# Side-chain swaps in a minibinder directed at a HicA-family toxin

This site asks a binder to handle several kinds of chemistry at once: a nonpolar patch, exposed backbone groups that need hydrogen-bond partners, and an acidic loop. The target is a HicA-family addiction module toxin from a Bacteroidales bacterium, and the starting design is a helical minibinder of 94 residues.

Target sequence: MKFKIKINEDTSFSDIRLELENLRAAPVTEIPLNHLRKIIEFLGASEVPASGSSVRFRHHILDDHPYYHGYFQIHKIHKGGDKDQIKKNDYSRILHPTLITIIELLEK

Starting binder: QSIEFIVIRLFFQLAKKISDPGMKKMILNLREHALKHAKESPVIQRLAEGYKERRKLPKEKRKEIIDEMAEVIKNAGEKSAEEILEEFAKKFEQ

Modelled complex:
């Protein structure tokens, strides 16, 4: 499956929500990390230093969140270069609900 | 939409406009400052309201506004984040 959302100045939260659901529903085992990075960056997060296979992000809208305290992270599958992946299961359990939470807070 | 999202949209457009790594880092630092202070800074609230109104314009006018903001960043020199954001707010209010 090829993940093809084009993110530009006209991209809406509805467009992002649809892509996030398409990724959750996709019949795949892995999702390209760089595709998720595009979505995460568009939502206003910054990638921050992390160790090993951790990919960590900072988002100010989460600063007062009792669970996130301004940060979230996920483990990557190292493939080298720009080919790193995220396990679909980890996306669905961890990243999807986090990104939905960010959208909800930004929509207020 | 929240002030934070309007700020995020502005800086997303600026970052796409600019390819220089040093300027991209400055844009990121400005965004982080604006997000940190969005709820209490009148300058950032004015900036967000101004950009929100400018987003209603045709795409060419929105591009011109981003080009103007990019020039403010290029010419910032030793200016503080607040000084740069004040210049943005003033340009949106023209």
């Amino acid at each position: 499956m090829k993940f093809k959302i084009k993110i530009n100045e006209d991209t809406s939260f509805s467009d992002i929500r649809l892509e996030l659901e398409n990724l959750r529903a996709a019949p795949v085992t892995e999702i390209p990390l760089n595709h998720l990075r595009k979505i995460i960056e568009f939502l206003g997060a910054s990638e921050v230093p992390a160790s090993g296979s951790s990919v960590r992000f900072r988002h100010h809208i989460l600063d007062d969140h009792p669970y996130y305290h301004g940060y979230f992270q996920i483990h990557k599958i190292h493939k080298g270069g720009d080919k790193d992946q995220i396990k679909k299961n980890d996306y669905s359990r961890i990243l999807h609900p986090t990104l939905i939470t960010i959208i909800e807070l930004l929509e207020k | 939409q929240s002030i934070e999202f309007i700020v995020i949209r502005l800086f997303f457009q600026l970052a796409k406009k600019i390819s220089d790594p040093g300027m991209k880092k400055m844009i990121l630092n400005l965004r982080e400052h604006a997000l940190k202070h969005a709820k209490e800074s009148p300058v950032i609230q004015r900036l967000a309201e101004g950009y929100k109104e400018r987003r209603k314009l045709p795409k060419e006018k929105r591009k011109e506004i981003i080009d103007e903001m990019a020039e403010v960043i290029k010419n910032a020199g030793e200016k503080s984040a607040e000084e740069i954001l004040e210049e943005f707010a003033k340009k949106f209010e023209q």

All structures, and the binding outcomes drawn from them, are computed rather than measured. Each candidate is compared with the parent sequence, meaning the best design up to that point, and swaps always refer to the binder.

## Helix 1 and its neighbours

It seems from the prediction that F5L+R9Q+F12Y+Q13I binds more strongly than the starting design. Binder Leu5 keeps the contact with target Phe13, trading Leu106 for Ser12, while Gln9 retains a hydrogen bond to the target's Thr11 backbone. Binder Tyr12 adds a hydrogen bond to the target's Ile7 backbone, which phenylalanine's side chain cannot make, and Ile13 stays against target Glu9. No swap can be credited alone, and all pass into the parent sequence.

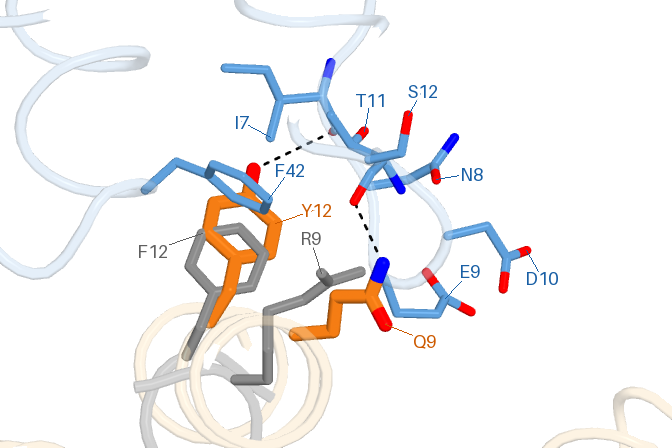
R9Q and F12Y near target Ile7, Glu9, Thr11 and Phe42, with old side chains gray, new ones orange and target residues blue. Here and below, any dashes link polar atoms that lie close in one sampled model; a bond that most other predictions lack is treated as absent in the text.

Our model estimates that R31K+E32Q diminishes binding, so the pair is dropped. In helix 2, binder Arg31 hydrogen-bonds to target Ser46 and the backbone of Glu41, Gly44 and Ala45. Lysine reaches only the Glu41 and Phe42 backbone, plausibly because it lacks arginine's broad array of donors. Binder Gln32 meanwhile gives up a salt bridge with target Arg58 for contacts with Ser46 and His60.

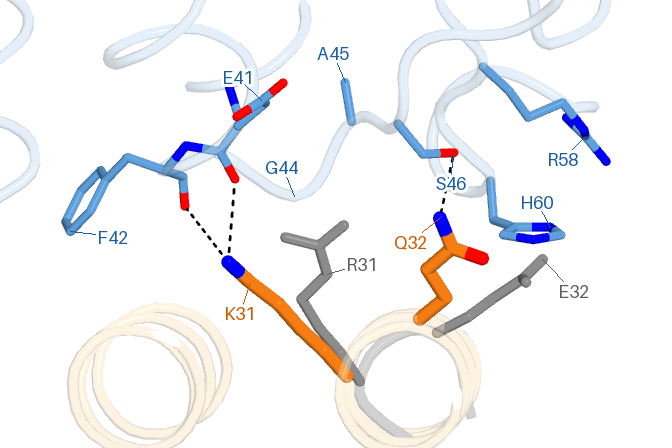
R31K and E32Q with target Glu41, Gly44, Ser46, Arg58 and His60.

Seemingly, the predicted affinity of E4D+R55A is far lower than that of the parent sequence. Binder Asp4 still touches target Leu106, but alanine cannot reproduce the hydrogen bond from Arg55, in helix 3, to the target's Glu9 backbone. Binder Arg62 also loses its salt bridge to Glu9, suggesting a looser hold on the acidic loop.

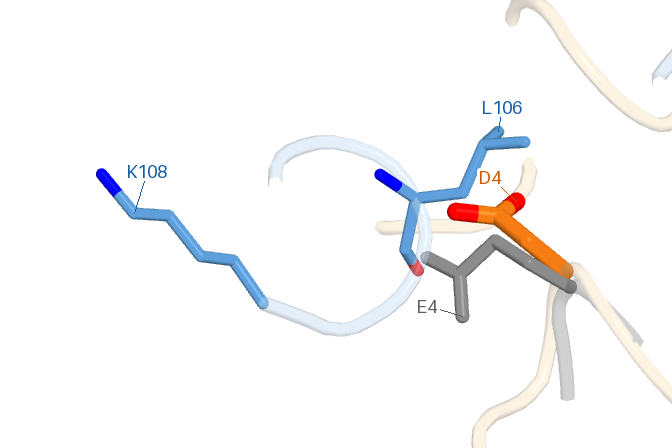
E4D beside target Leu106 and Lys108.

The E4K candidate seems, in the model, to bind more strongly, and it becomes the parent sequence. Binder Lys4 rests on target Leu106 just as glutamate does, so this contact does not explain the gain. Nearby, binder Ile8 picks up Leu106 while releasing Leu43.

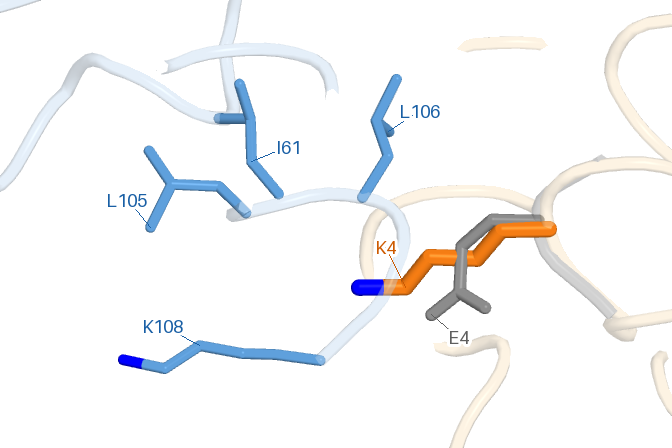
E4K with target Ile61, Leu105, Leu106 and Lys108.

Our model estimates that I8R sharply diminishes binding. Binder Ile8 sits among target Phe13, Phe42 and Leu106, and with arginine there the model finds no reliable arrangement of the complex. Burying a charge among these nonpolar groups is probably too costly.

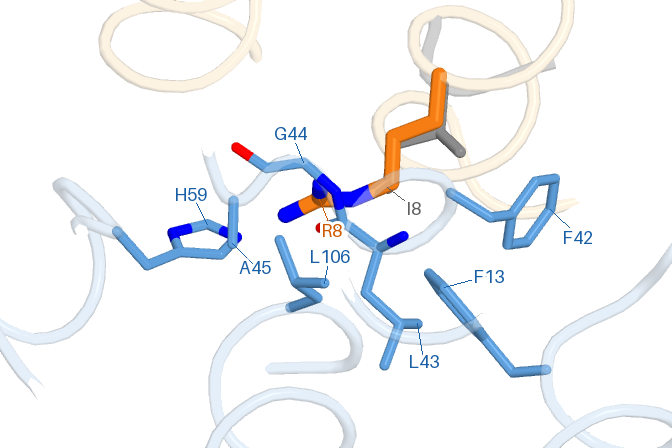
I8R overlaid on the parent's pose, near target Phe13, Phe42, Leu43 and Leu106.

## The His60 edge and the nonpolar patch

The computed affinity of K36Y appears lower than that of the parent sequence. Binder Lys36, in helix 2, lies against target His60, whereas tyrosine finds no lasting partner. The binder's Leu35 also leaves His60, and its Lys39 loses a hydrogen bond to the target's Lys108 backbone.

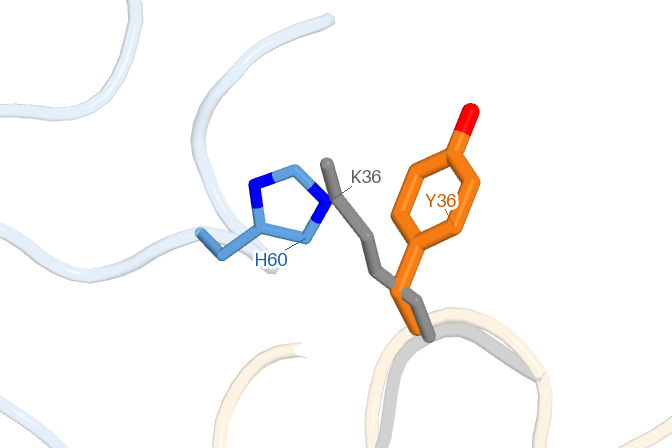
K36Y beside target His60.

It seems that I8L binds more strongly in the prediction, and the swap is carried forward. Binder Leu8 keeps target Phe13, Phe42 and Leu106 and adds Leu43, while neighbouring Leu5 gains Phe42. Leucine branches farther from the backbone than isoleucine, which may fit this hollow better at the same size.

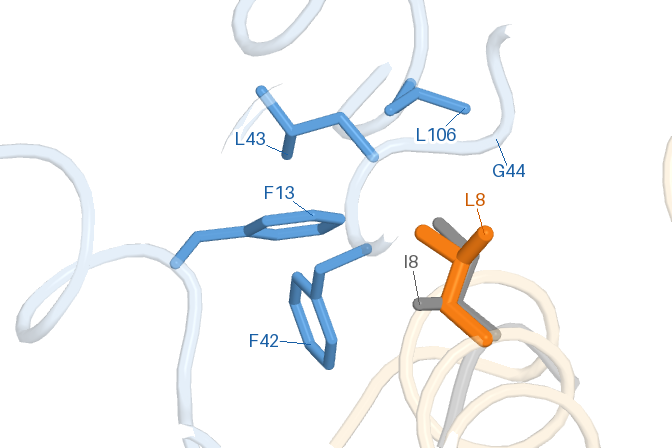
I8L among target Phe13, Phe42, Leu43 and Leu106.

Our model estimates that Y12H+L35V+K39R+Y51F leaves binding essentially unchanged, and the parent sequence stands. Binder His12 preserves tyrosine's packing on target Ile7, Asn8 and Phe42 and hydrogen-bonds to the Ile7 backbone, while Val35 still meets target His60. Binder Arg39 loses the bond to target Lys108, and Phe51 settles against target Glu9. Small gains and losses may cancel.

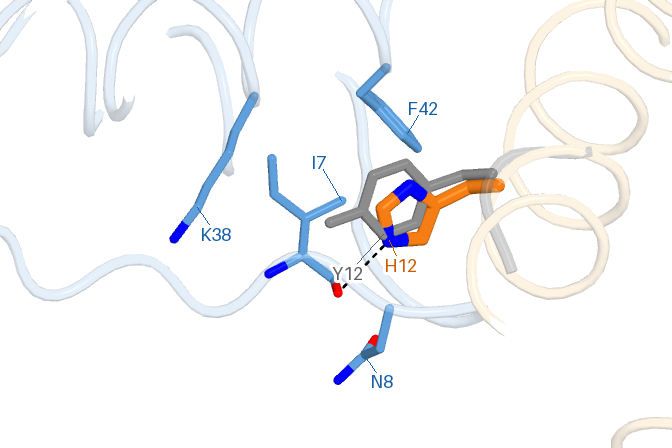
Y12H with target Ile7, Asn8, Lys38 and Phe42.

Seemingly, K36E+Y51F has about the same predicted affinity as the parent sequence, so it is not adopted. Binder Phe51 again packs against target Glu9, which tyrosine only grazes, while Glu36 and Leu35 let go of target His60. K36Y sheds those same His60 contacts, so either they matter little or Phe51 compensates here.

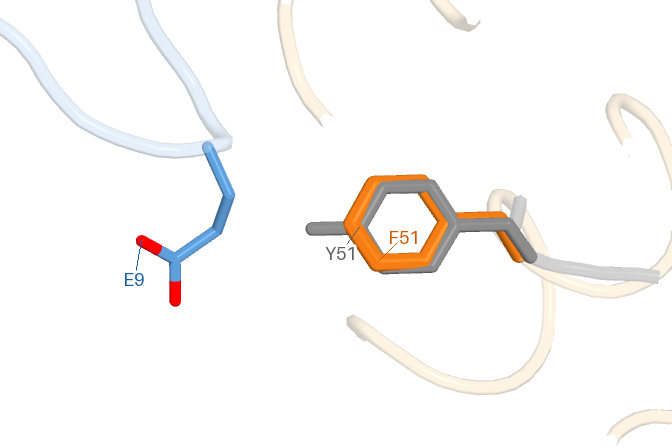
Y51F beside target Glu9.

## Helix 1 beside the target's acidic loop

It seems from the model that L8R+Q9R+R31L+E78N binds far less strongly than the parent sequence. No dependable pose emerges. Arginine at binder position 8 is already unfavorable alone, and Leu31 lacks donors for the target backbone around Gly44. Binder position 9 holds arginine in the starting design and Glu78 has no steady target partner, so those swaps are less suspect.

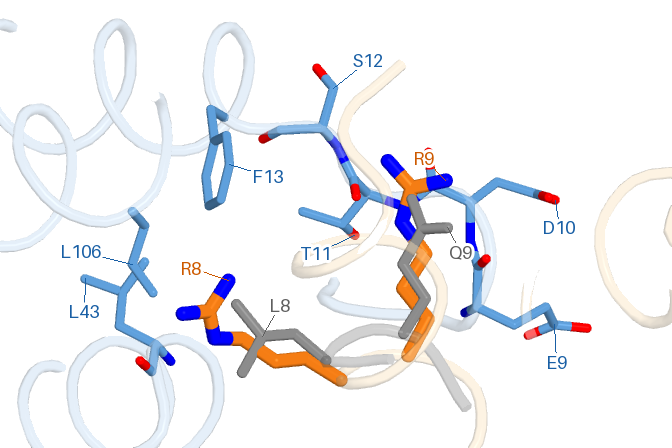
L8R and Q9R overlaid on the parent's pose, near target Glu9, Thr11, Phe13 and Leu106.

Our model estimates that L8F+Q9L greatly diminishes binding, and it cannot place the binder with confidence. Phenylalanine may be too bulky for the space that binder Leu8 fills, while Leu9 has no polar group to replace glutamine's bond to the target's Thr11 backbone. Either could be responsible.

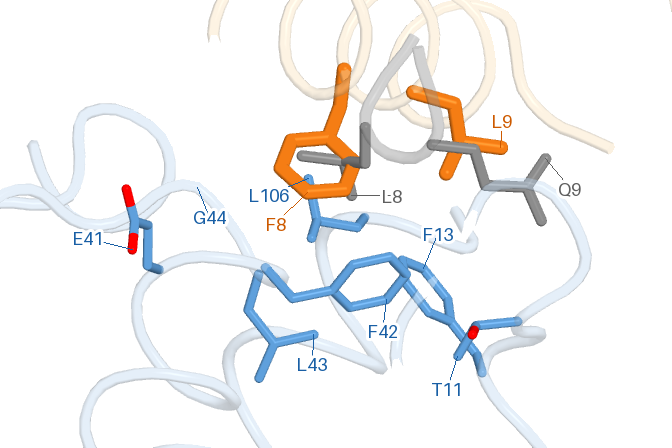
L8F and Q9L with target Thr11, Phe13, Phe42 and Leu106.

The predicted affinity of L5Q+Q9D+Y12R+K36E appears far lower, again with no trustworthy complex. Binder Gln5 and Arg12 bring polar groups to positions that pack on target Phe42, and binder Asp9 would face the like charges of target Glu9 and Asp10. These helix 1 swaps are likelier causes than K36E, which is tolerated alongside Y51F.

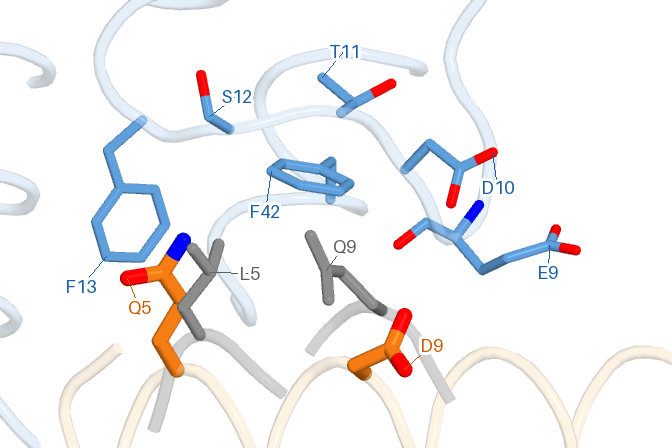
L5Q and Q9D near target Glu9, Asp10, Phe13 and Phe42.

## Helix 2 and helix 3 contacts

It seems that L35F binds far less strongly than the parent sequence in the prediction. Binder Leu35 rests on target His60, whereas phenylalanine lies against Gly44 and His59. Binder Leu8 loses target Leu106, and Arg31 loses its bond to the target's Ala45 backbone, suggesting that the ring disturbs both helices' seating.

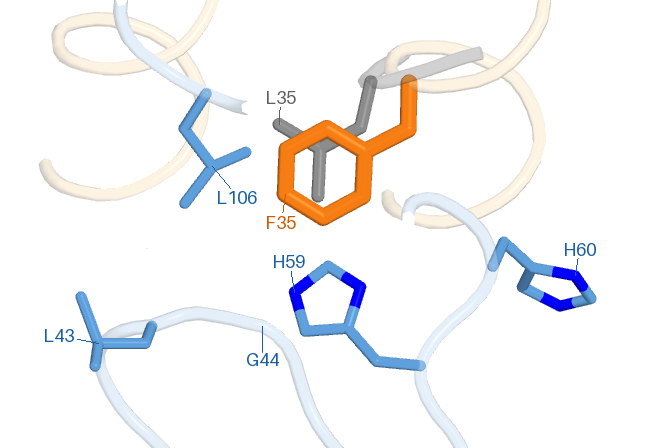
L35F with target Gly44, His59, His60 and Leu106.

Our model estimates that L8R+R55Y severely diminishes binding, leaving the pose unresolved. The binder's Tyr55 replaces an arginine that hydrogen-bonds to the target's Glu9 backbone. Its effect is hidden, however, because a charge at binder position 8 probably suffices to spoil the nonpolar packing.

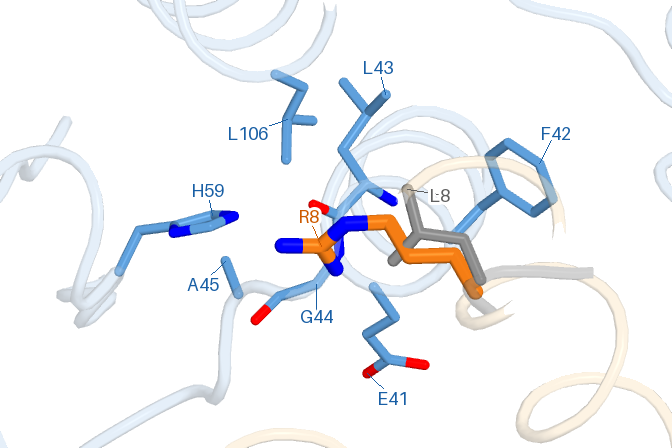
L8R overlaid on the parent's pose, near target Phe42, Leu43 and Leu106.

Seemingly, S2E+R31I+L35F+R55E has a far lower computed affinity, and no convincing pose is found. L35F is costly by itself, binder Ile31 cannot supply arginine's hydrogen bonds, and binder Glu55 brings negative charge toward target Glu9 and Asp10. Binder Ser2 only brushes target Phe13, so its swap is hard to judge.

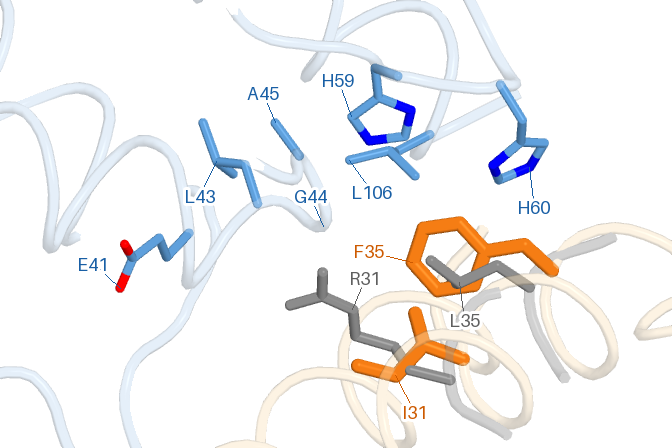
R31I and L35F overlaid on the parent's pose, near target Glu41, Gly44, His59 and His60.

The R31Q+L35Y candidate seems, by prediction, to bind far less strongly than the parent sequence. The shorter binder Gln31 scarcely reaches target Glu41 and Gly44, forfeiting arginine's hydrogen bonds. Binder Tyr35, like phenylalanine, moves from target His60 to His59, and a new hydrogen bond there apparently does not make up the loss.

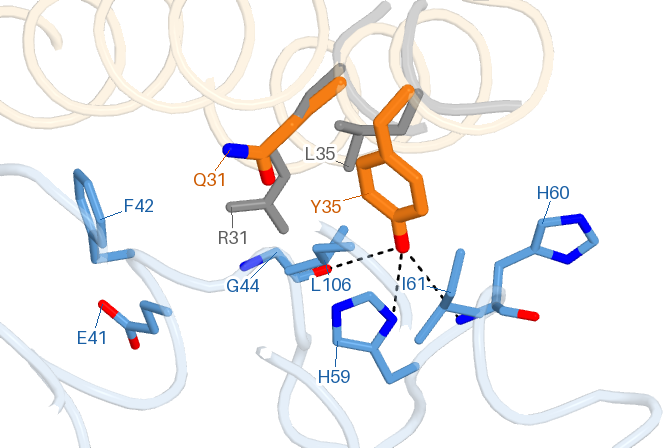
R31Q and L35Y with target Glu41, Gly44, His59 and His60.

Our model estimates that L28R+R55K boosts binding, and both swaps are kept. Binder Lys55 preserves the hydrogen bond to the target's Glu9 backbone, packs against that residue and adds a salt bridge with Asp10. Binder Arg28 only skims target Ser46, where leucine has no steady contact. The contacts point to Lys55, although neither swap is tested alone.

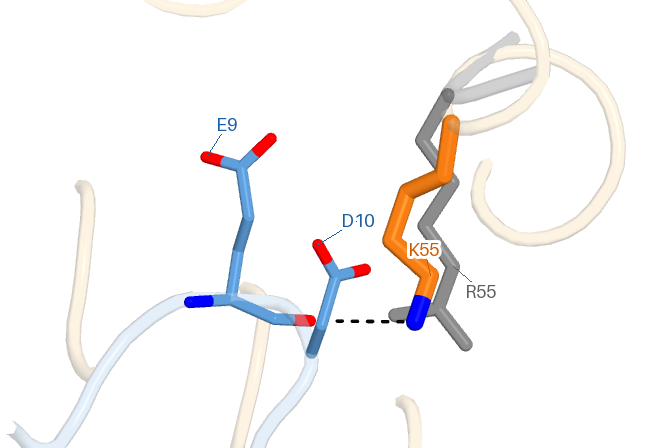
R55K beside target Glu9 and Asp10.

## What the predictions favor

The best design combines F5L+R9Q+F12Y+Q13I, E4K, I8L and L28R+R55K. It has a confidently modelled interface and is predicted to bind far more strongly than the starting design.

Final binder: QSIKLIVLQLFYILAKKISDPGMKKMIRNLREHALKHAKESPVIQRLAEGYKERKKLPKEKRKEIIDEMAEVIKNAGEKSAEEILEEFAKKFEQ

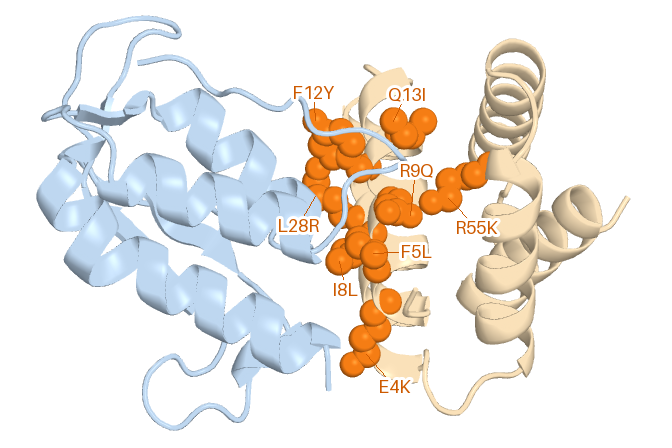
The final complex, with the target pale blue, the binder pale orange and side chains that differ from the start as orange spheres.

The predictions favor a compact nonpolar centre, with binder Leu8 among target Phe13, Phe42, Leu43 and Leu106, and Leu5 alongside. Around it on the binder, they favor lysine over glutamate at position 4, glutamine at 9 for the target's Thr11 backbone, and a ring at 12 against target Ile7 and Phe42.

Binder position 31 appears to need arginine for the target backbone around Gly44, and position 35 a modest aliphatic side chain against target His60. The target's Glu9 and Asp10 suit positive partners, here binder Lys55 and Arg62.

The clearest things to avoid in the binder are arginine at position 8 and a large aromatic ring at 35. On the weaker evidence of combined swaps, the predictions also disfavor extra bulk at 8, polar replacements for Leu5, loss of Arg31, and removal or reversal of the positive charge at 55.